# Interface changes in an antibody Fv designed against a DUF4242 protein

The target is a DUF4242 domain-containing protein from Mycolicibacterium thermoresistibile. The site is a largely helical surface rich in glutamate and arginine, bordered by loops and part of a strand.

Target sequence: MRIHTVRLPCYLVEWYRPEFDTDQVGDTVARLDEGVATMCGEGVEVQLLMTLAMPSDETIFGVFAAHREEDVYEVCRRAGVPVERLATALDARIAGRPWTR

Starting Fv: VH: DVQLQESGPSLVKPSQTLSLTCSVTGDSNTGNEWSWIRKFPGNRLEYMGYVARRGRTYYNPSLKSRISITRDTSKNQYYLDLNSVTTEDTATYYCANGSFVYWGQGTLVTVSA VL: DIVLTQSPATLSVTPGNSVSLSCRASQSIKKLLHWYQQKSHESPRLLIKYADELESGIPSRFSGSGSGTDFTLSINSVETEDFGMYFCQQSRSVNLTFGGGTKLEIK

The two are predicted to dock like this:
């Protein structure tokens, strides 16, 4: 088995989205992407590695790589979706190809 | 290197619109969000809102019906309009960048009949 | 809204002595708390970000600590240029809020 280890620490963020709507999911992801780009332009090393939309749970999950959790909190705040719950991951593995549509 | 400067009238009559301009100069990686903050007599600070370079805005709920923050990116200028002012809007108004590292000098606006 | 309560309202100190300023949040803000200094006729100046990170160019006699709801700004060996107002500010919510301030004055 081969493991691809992300160099930066990883964080799992959860957003509760009542009235789960594909347009709102797309808008949320676009806002997060903009926030990441803005923070990177300011010299902060942060990446959004993946999102996972869970319609039945009305929840979106996001996995970030960053030096510290504060940078993740700031990205989410600027995106208008402040972190409600964040968990620090000990390790993260991202397979070599996407499985999203 | 980055400099912000507020400009506009220092005296506004009640019921009028307070209009201010924030002019930004110098190279900066901070050009994506610009905020307005005001300081009342008695040293109370209030966050008013921001505008992003792409036009997305956020407004403090206490002001949401009266406030508009806009931009002209070709001039690197950012504008605050506060409608229907009262004497309680008398304050020093500041603009700042998204990280709050760079602030303008502030401009005192007095609302008086 | 997240309320930040600063104490004391005024703190008198002889230069050379050390002081601590308190900021208390109405709910947990983790480490998303920032400290500013504002002297008379000046704009706010960011001192500490994220509770304990010294901003570039700020003297090392300033330090911050705390997490959750209780935060402290410490000034080791106060200098005459340190007198003025100190504000805390939270960035846990989109609606940013400031504390009421602590005035640091000469004893």
């Amino acid at each position: 088995m081969r493991i691809h280890t992300v160099r930066l620490p990883c964080y799992l963020v959860e957003w509760y989205r009542p009235e789960f709507d594909t347009d709102q999911v797309g808008d949320t992801v676009a806002r997060l992407d903009e926030g990441v780009a803005t923070m990177c332009g300011e010299g902060v090393e942060v990446q959004l590695l993946m999102t996972l939309a869970m319609p039945s749970d009305e929840t979106i999950f996001g996995v970030f790589a960053a030096h510290r959790e504060e940078d993740v909190y700031e990205v989410c705040r600027r995106a208008g979706v402040p972190v409600e719950r964040l968990a620090t991951a000990l390790d993260a593995r991202i397979a070599g190809r996407p499985w999203t549509r | 290197d980055v400099q912000l400067q507020e400009s506009g009238p220092s005296l506004v009559k009640p019921s009028q619109t307070l209009s201010l301009t924030c002019s930004v100069t110098g190279d900066s990686n901070t050009g994506n969000e610009w905020s307005w903050i005001r300081k009342f007599p008695g040293n109370r600070l209030e966050y008013m809102g921001y505008v992003a370079r792409r036009g997305r805005t956020y407004y403090n709920p206490s002001l949401k019906s009266r406030i508009s923050i806009t931009r002209d990116t070709s001039k690197n200028q950012y504008y605050l309009d506060l409608n229907s002012v009262t004497t309680e809007d008398t304050a020093t108004y500041y603009c700042a960048n998204g990280s709050f590292v760079y602030w303008g000098q502030g401009t005192l606006v007095t609302v008086s009949a | 809204d997240i309320v930040l309560t600063q104490s004391p309202a005024t703190l008198s100190v002889t230069p050379g002595n050390s002081v601590s300023l308190s900021c208390r949040a109405s709910q947990s803000i983790k480490k998303l708390l920032h400290w500013y200094q504002q002297k008379s006729h000046e704009s706010p100046r960011l001192l500490i970000k994220y509770a304990d990170e010294l901003e570039s160019g700020i003297p090392s006699r300033f330090s911050g600590s705390g997490s959750g709801t209780d935060f402290t700004l410490s000034i080791n060996s106060v200098e005459t240029e340190d007198f003025g107002m100190y504000f805390c500010q939270q960035s846990r919510s989109v609606n940013l809020t400031f504390g009421g301030g602590t005035k640091l004055e000469i004893k």

All structures and outcomes here are computational predictions, and none has been tested experimentally. Binder residues carry HC (heavy chain) or LC (light chain), and unprefixed residues belong to the target. Numbering is sequential along each chain. Each design is made from and compared with the reference, the best design so far, and its replacements are carried forward only where stated.

## The CDR2 loops and light-chain CDR1 and CDR3

Design 1 combines HC R54I + LC Y50W. HC Arg54 only grazes Glu34, while LC Tyr50 lies against Arg68 and Glu70. Predicted binding is about the same. The isoleucine packs against Glu34 and the larger tryptophan ring additionally reaches Glu74, but HC Asn29 loses its hydrogen bond to the Gly41 backbone. The added packing brings no evident net gain.

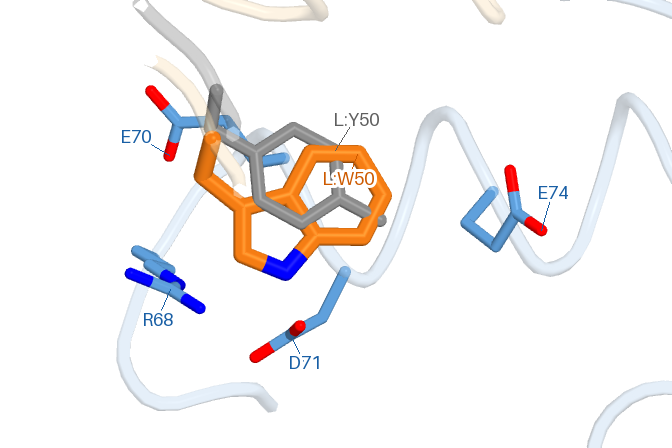
LC Y50W beside Arg68, Glu70, Asp71 and Glu74, with the old side chain gray, the new one orange and target residues blue. Each close-up shows one of several predicted models, with close polar atoms joined by dashes; the text follows the consensus of the predictions, so the two can differ.

In design 2, HC R56Y + LC R92F, aromatic rings replace arginines. HC Arg56 forms a salt bridge with Glu34, hydrogen-bonds to the Arg78 backbone and rests against the like-charged Arg31. LC Arg92 contacts Tyr73 and hydrogen-bonds to the Val83 backbone. The predicted effect is neutral. The rings keep the packing against Arg31 and Tyr73, respectively, but give up the polar bonds. Relief of repulsion near Arg31 may offset that loss.

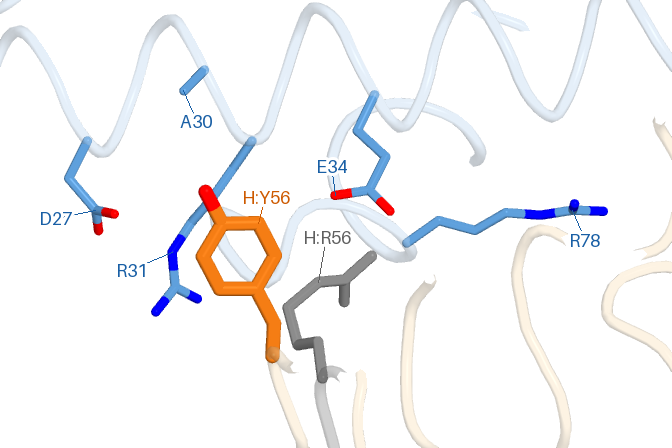
HC R56Y with Arg31, Glu34 and Arg78.

Design 3 is LC K31E + LC R92K. LC Lys31 makes marginal contact with Glu70, and LC Arg92 spans Tyr73 and Val83. Predicted binding is much weaker. The binder cannot be placed reliably, so its new contacts are unknown. One possible cause is repulsion between the introduced glutamate and the acidic Glu69 and Glu70.

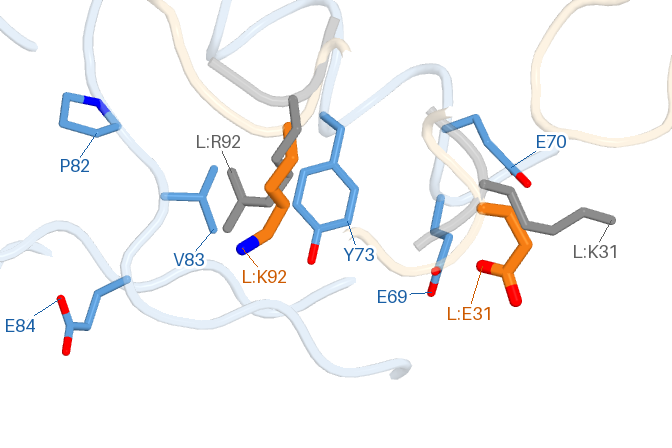
LC K31E + LC R92K with Glu69, Glu70, Tyr73 and Val83.

Design 4 introduces LC K30I + LC V94Y. LC Lys30 pairs with Glu69 and touches Tyr73, while LC Val94 sits against Arg77, Gly80 and Pro82. The predicted effect is strongly negative, and no dependable pose emerges. Isoleucine cannot form the salt bridge and tyrosine may be too bulky for its position, but their effects cannot be separated.

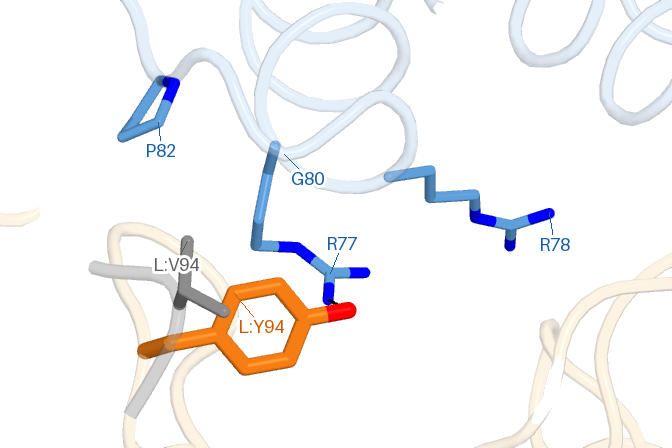
LC V94Y with Arg77, Gly80 and Pro82.

## Heavy-chain CDR1 and light-chain CDR2

Design 5 carries HC T30S + HC E33D in CDR-H1. HC Thr30 has no consistent target contact, and HC Glu33 packs against Arg78. The modelled interface improves, and this design becomes the reference. HC Asp33 forms a salt bridge with Arg78 and HC Ser30 remains uninvolved, while the bond from HC Asn29 to Gly41 is lost. The shorter acid probably places its carboxylate better, although neither replacement is tested alone.

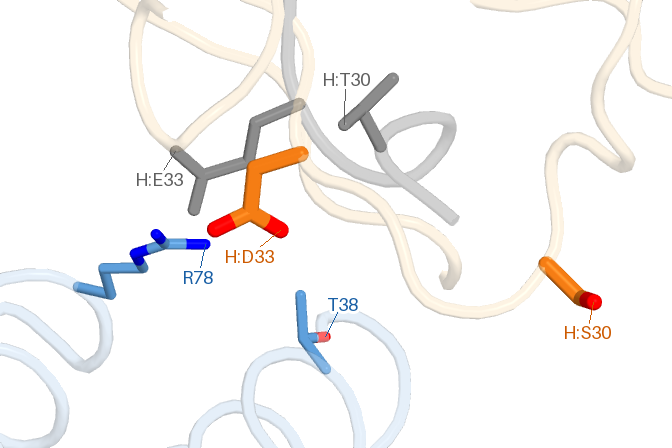
HC T30S + HC E33D with Thr38 and Arg78.

The single replacement in design 6, LC Y50R, removes the ring that lies against Arg68 and Glu70. Predicted binding is weaker. The arginine keeps that packing and adds a salt bridge to Asp71 and a backbone hydrogen bond to Arg68, which also pairs with LC Asp52. However, both LC Arg50 and LC Lys31 now sit close to Arg68. Crowded positive charge, or loss of the aromatic surface, may outweigh the new bonds.

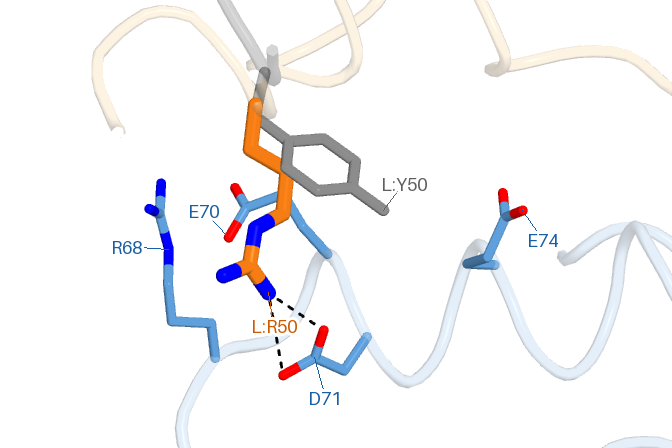
LC Y50R beside Arg68, Glu70 and Asp71.

## The Glu34 helix and the loops at Pro82 and Arg68

Design 7 makes only HC R54G. In the current reference, HC Arg54 packs against Glu34 and hydrogen-bonds to it through its own backbone. The predicted effect is positive, and the replacement is retained. Glycine preserves the backbone bond without the packing. The side chain thus appears dispensable, and glycine may let CDR-H2 adopt its bound shape with less strain.

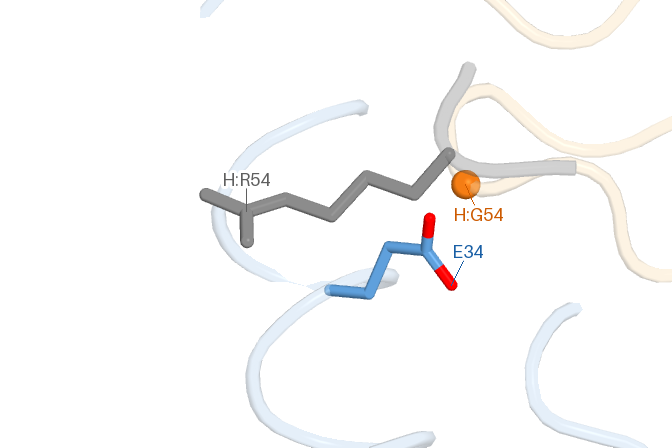
HC R54G next to Glu34.

Design 8 pairs HC A52T + LC V94L. HC Ala52 scarcely reaches Glu34, and LC Val94 at this stage packs only against Pro82. Predicted binding is stronger, so both replacements enter the reference. The threonine hydrogen-bonds to Glu34, and the leucine reaches Arg77 as well as Pro82, while LC Ser91 loses its packing against Arg77. The added hydroxyl, the longer aliphatic chain or both could explain the gain.

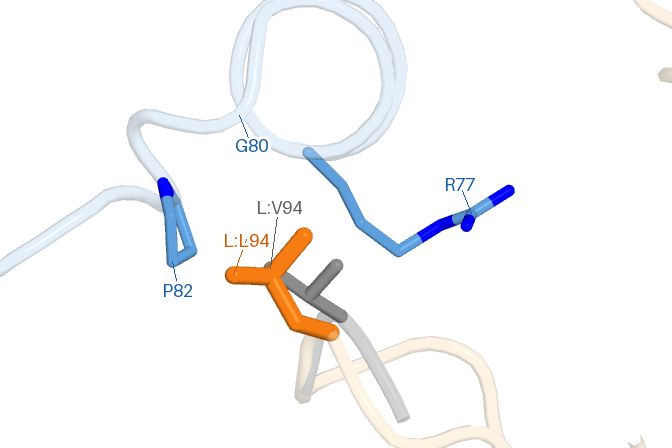
LC V94L with Arg77, Gly80 and Pro82.

Design 9 consists of HC Y58E + LC E53D. HC Tyr58 has no stable partner on the target, whereas LC Glu53 forms a salt bridge with Arg68. The modelled interface improves, and both are carried forward. LC Asp53 keeps that bridge, and HC Glu58 adds one to Arg31. This new pairing is the likelier cause, since it puts negative charge where Arg31 and HC Arg56 approach each other, but it is not tested in isolation.

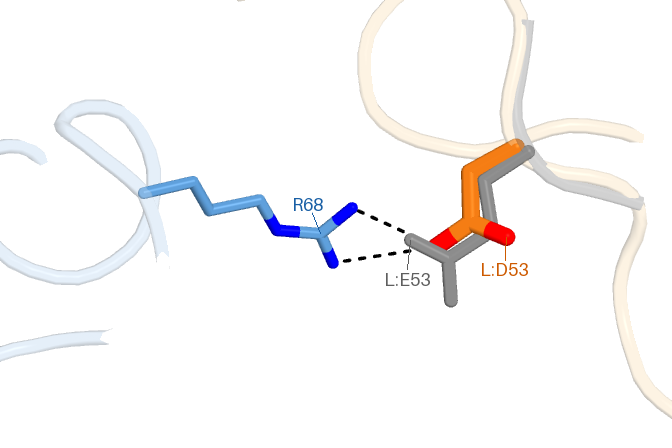
LC E53D next to Arg68.

## The helix from Glu70 to Arg78

In design 10, the replacements are HC T52S + LC L32I. HC Thr52 hydrogen-bonds to Glu34, and LC Leu32 packs against Glu70 and Tyr73. The modelled interface deteriorates sharply. Serine keeps the hydrogen bond, but isoleucine touches only Tyr73, and LC Lys31 also loses contact with Glu70. Branching nearer the backbone may fit this helix poorly, although these modest contact changes do not fully explain so large an effect.

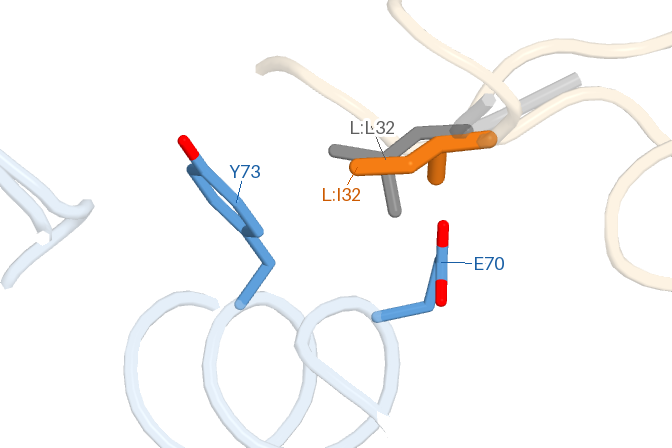
LC L32I beside Glu70 and Tyr73.

Design 11 applies HC Y50A + LC S91E. HC Tyr50 lies against Arg78 and hydrogen-bonds to the backbones of Arg77 and Arg78, while LC Ser91 only brushes Glu74 and Arg77. Predicted binding is far weaker. Alanine keeps none of the tyrosine's contacts, and the links from HC Glu58 to Arg31 and from the HC Gly98 backbone to Arg78 also disappear. LC Glu91 gains a salt bridge to Arg77 but lies near the like-charged Glu74. Loss of the tyrosine anchor probably matters, and acid repulsion may add to it.

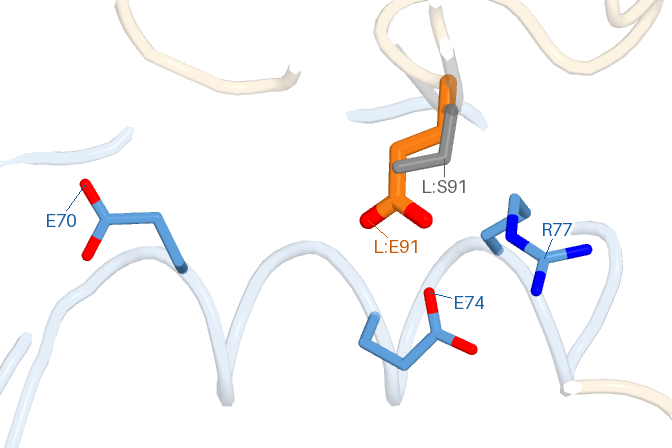
LC S91E with Glu70, Glu74 and Arg77.

Design 12, LC L32T + LC L96E, exchanges leucines for polar residues. LC Leu32 covers Glu70 and Tyr73, and LC Leu96 rests against Arg77. The predicted effect is large and negative. LC Glu96 forms a salt bridge with Arg77, but LC Thr32 misses Glu70, LC Lys30 loses Glu69, and HC Arg53 loses Glu34 and Thr38. Some new packing appears elsewhere. Both designs that replace LC Leu32 lose its Glu70 contact, which suggests that leucine's shape matters, though each includes another replacement.

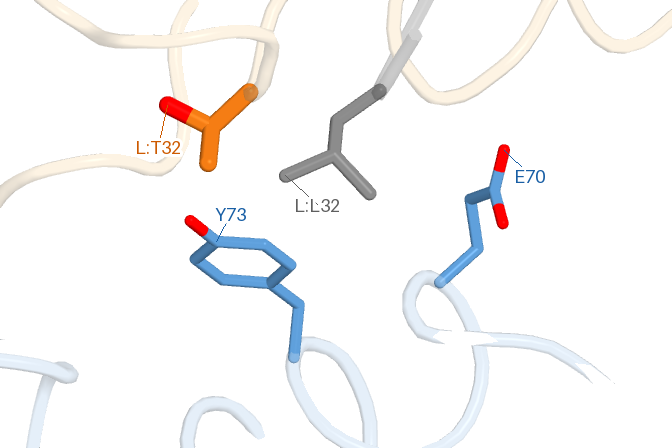
LC L32T beside Glu70 and Tyr73.

## Heavy-chain CDR1 and CDR2 with light-chain CDR3

Design 13 contains HC R53Q + HC R56Y. HC Arg53 packs against Glu34 and Thr38, and HC Arg56 touches Arg31 and Ala79 while bonding to Glu34 and the Arg78 backbone. Predicted binding is essentially unchanged. The glutamine only skims Glu34, the tyrosine lies across Arg31, Ala79 and Gly80, and HC Glu58 loses its salt bridge. As in design 2, ring packing and reduced repulsion may compensate for the lost polar bonds.

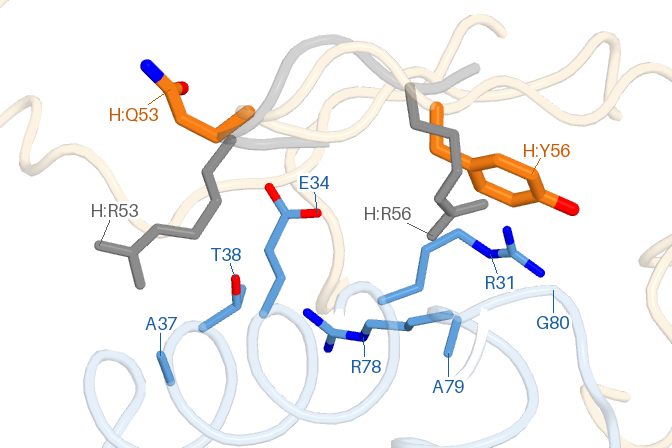
HC R53Q + HC R56Y with Arg31, Glu34, Thr38, Ala79 and Gly80.

Design 14 makes HC G55R + LC S91T. HC Gly55 has slight contact with Glu34, as does LC Ser91 with Glu74 and Arg77. The modelled interface neither improves nor deteriorates appreciably. The arginine finds no steady partner, the threonine packs against Arg77, and HC Arg53 loses Thr38. These small changes may cancel.

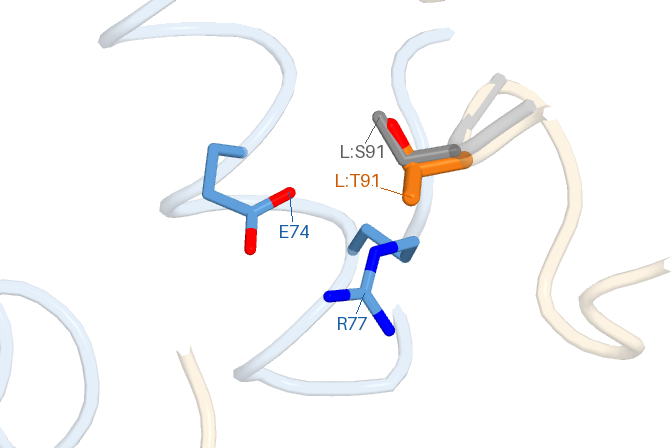
LC S91T beside Glu74 and Arg77.

Design 15 is HC N32T + LC R92K. HC Asn32 lightly touches Thr38 and Glu42, and LC Arg92 contacts Tyr73 and the Val83 backbone. The predicted effect is negligible. The threonine packs against and hydrogen-bonds to Glu42, while the lysine keeps Tyr73 but loses the Val83 bond. Because lysine is tolerated here, LC K31E is the more likely cause of the result in design 3, although the backgrounds differ.

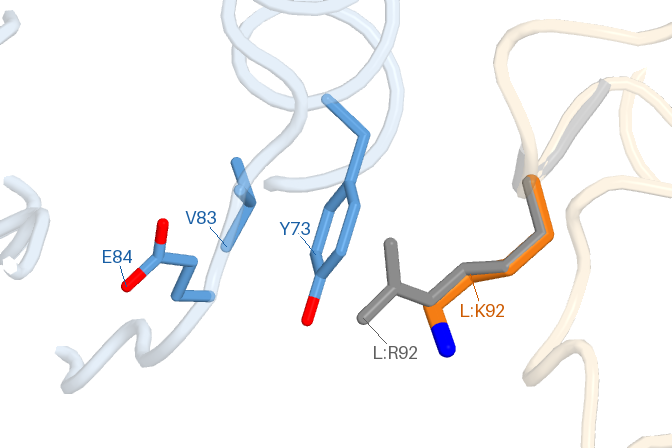
LC R92K with Tyr73, Val83 and Glu84.

Design 16 combines HC D33E + HC T52D. HC Asp33 forms a salt bridge with Arg78, and HC Thr52 hydrogen-bonds to Glu34. Predicted binding is weaker. HC Glu33 merely packs against Arg78, as it does in the starting Fv, and HC Asp52 hardly contacts Glu34. Glu34 loses its bonds to HC Gly54 and HC Arg56 and pairs with HC Arg53, while HC Arg56 turns to Asp27. An acid beside Glu34 probably disturbs this network, compounding the lost Arg78 bridge.

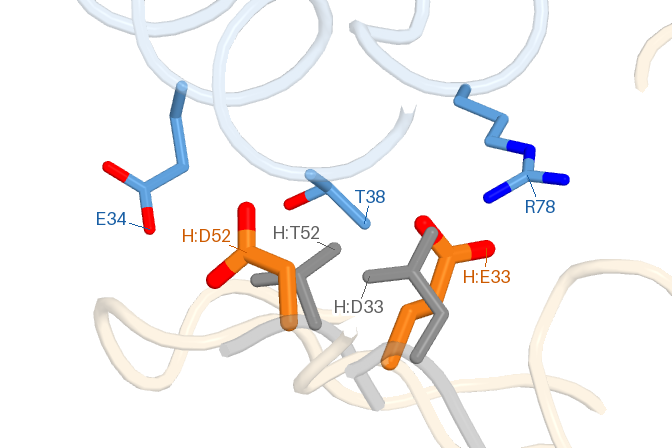
HC D33E + HC T52D with Glu34, Thr38 and Arg78.

## The complete interface

The best design overall is design 9, whose predicted binding is far stronger than that of the starting Fv. It carries HC T30S + HC E33D + HC A52T + HC R54G + HC Y58E + LC E53D + LC V94L, and its interface is modelled with confidence.

Final Fv: VH: DVQLQESGPSLVKPSQTLSLTCSVTGDSNSGNDWSWIRKFPGNRLEYMGYVTRGGRTEYNPSLKSRISITRDTSKNQYYLDLNSVTTEDTATYYCANGSFVYWGQGTLVTVSA VL: DIVLTQSPATLSVTPGNSVSLSCRASQSIKKLLHWYQQKSHESPRLLIKYADDLESGIPSRFSGSGSGTDFTLSINSVETEDFGMYFCQQSRSLNLTFGGGTKLEIK

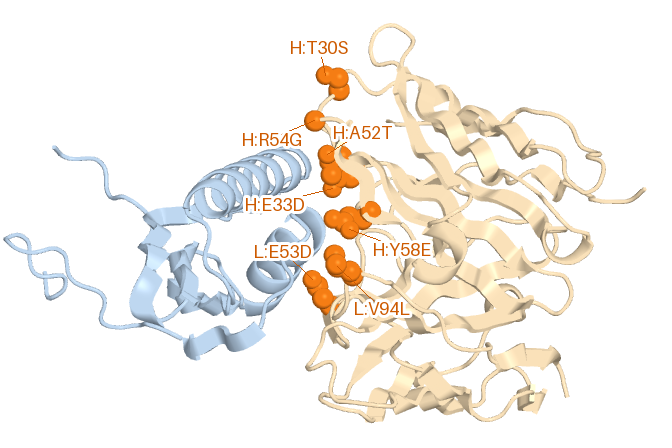
The final complex, with the target pale blue, the binder pale orange and side chains that differ from the start as orange spheres.

On the heavy chain, the predictions favor closely placed polar groups. Arg78 is met by a short acid, HC Asp33, and by the ring and hydroxyl of HC Tyr50. Glu34 is best served by a neutral hydrogen-bond donor, HC Thr52, and the backbone of HC Gly54, while Arg31 takes an acidic partner in HC Glu58. HC Arg56 can give way to tyrosine in the combinations tried.

On the light chain, the predictions favor nonpolar packing flanked by salt bridges. LC Leu32, LC Leu94 and LC Leu96 cover Glu70, Tyr73, Arg77 and Pro82, and an aromatic ring suits LC position 50. LC Lys30 pairs with Glu69 and LC Asp53 with Arg68, while LC position 92 appears more tolerant.

The predictions disfavor arginine at LC position 50. With less certainty, because the evidence comes from paired replacements, they also disfavor acids near Glu34, Glu70 or Glu74, a bulky ring at LC position 94, and removal of HC Tyr50, LC Lys30, LC Leu32 or LC Leu96. A new salt bridge is expected to help mainly where it preserves existing packing and avoids crowding like charges.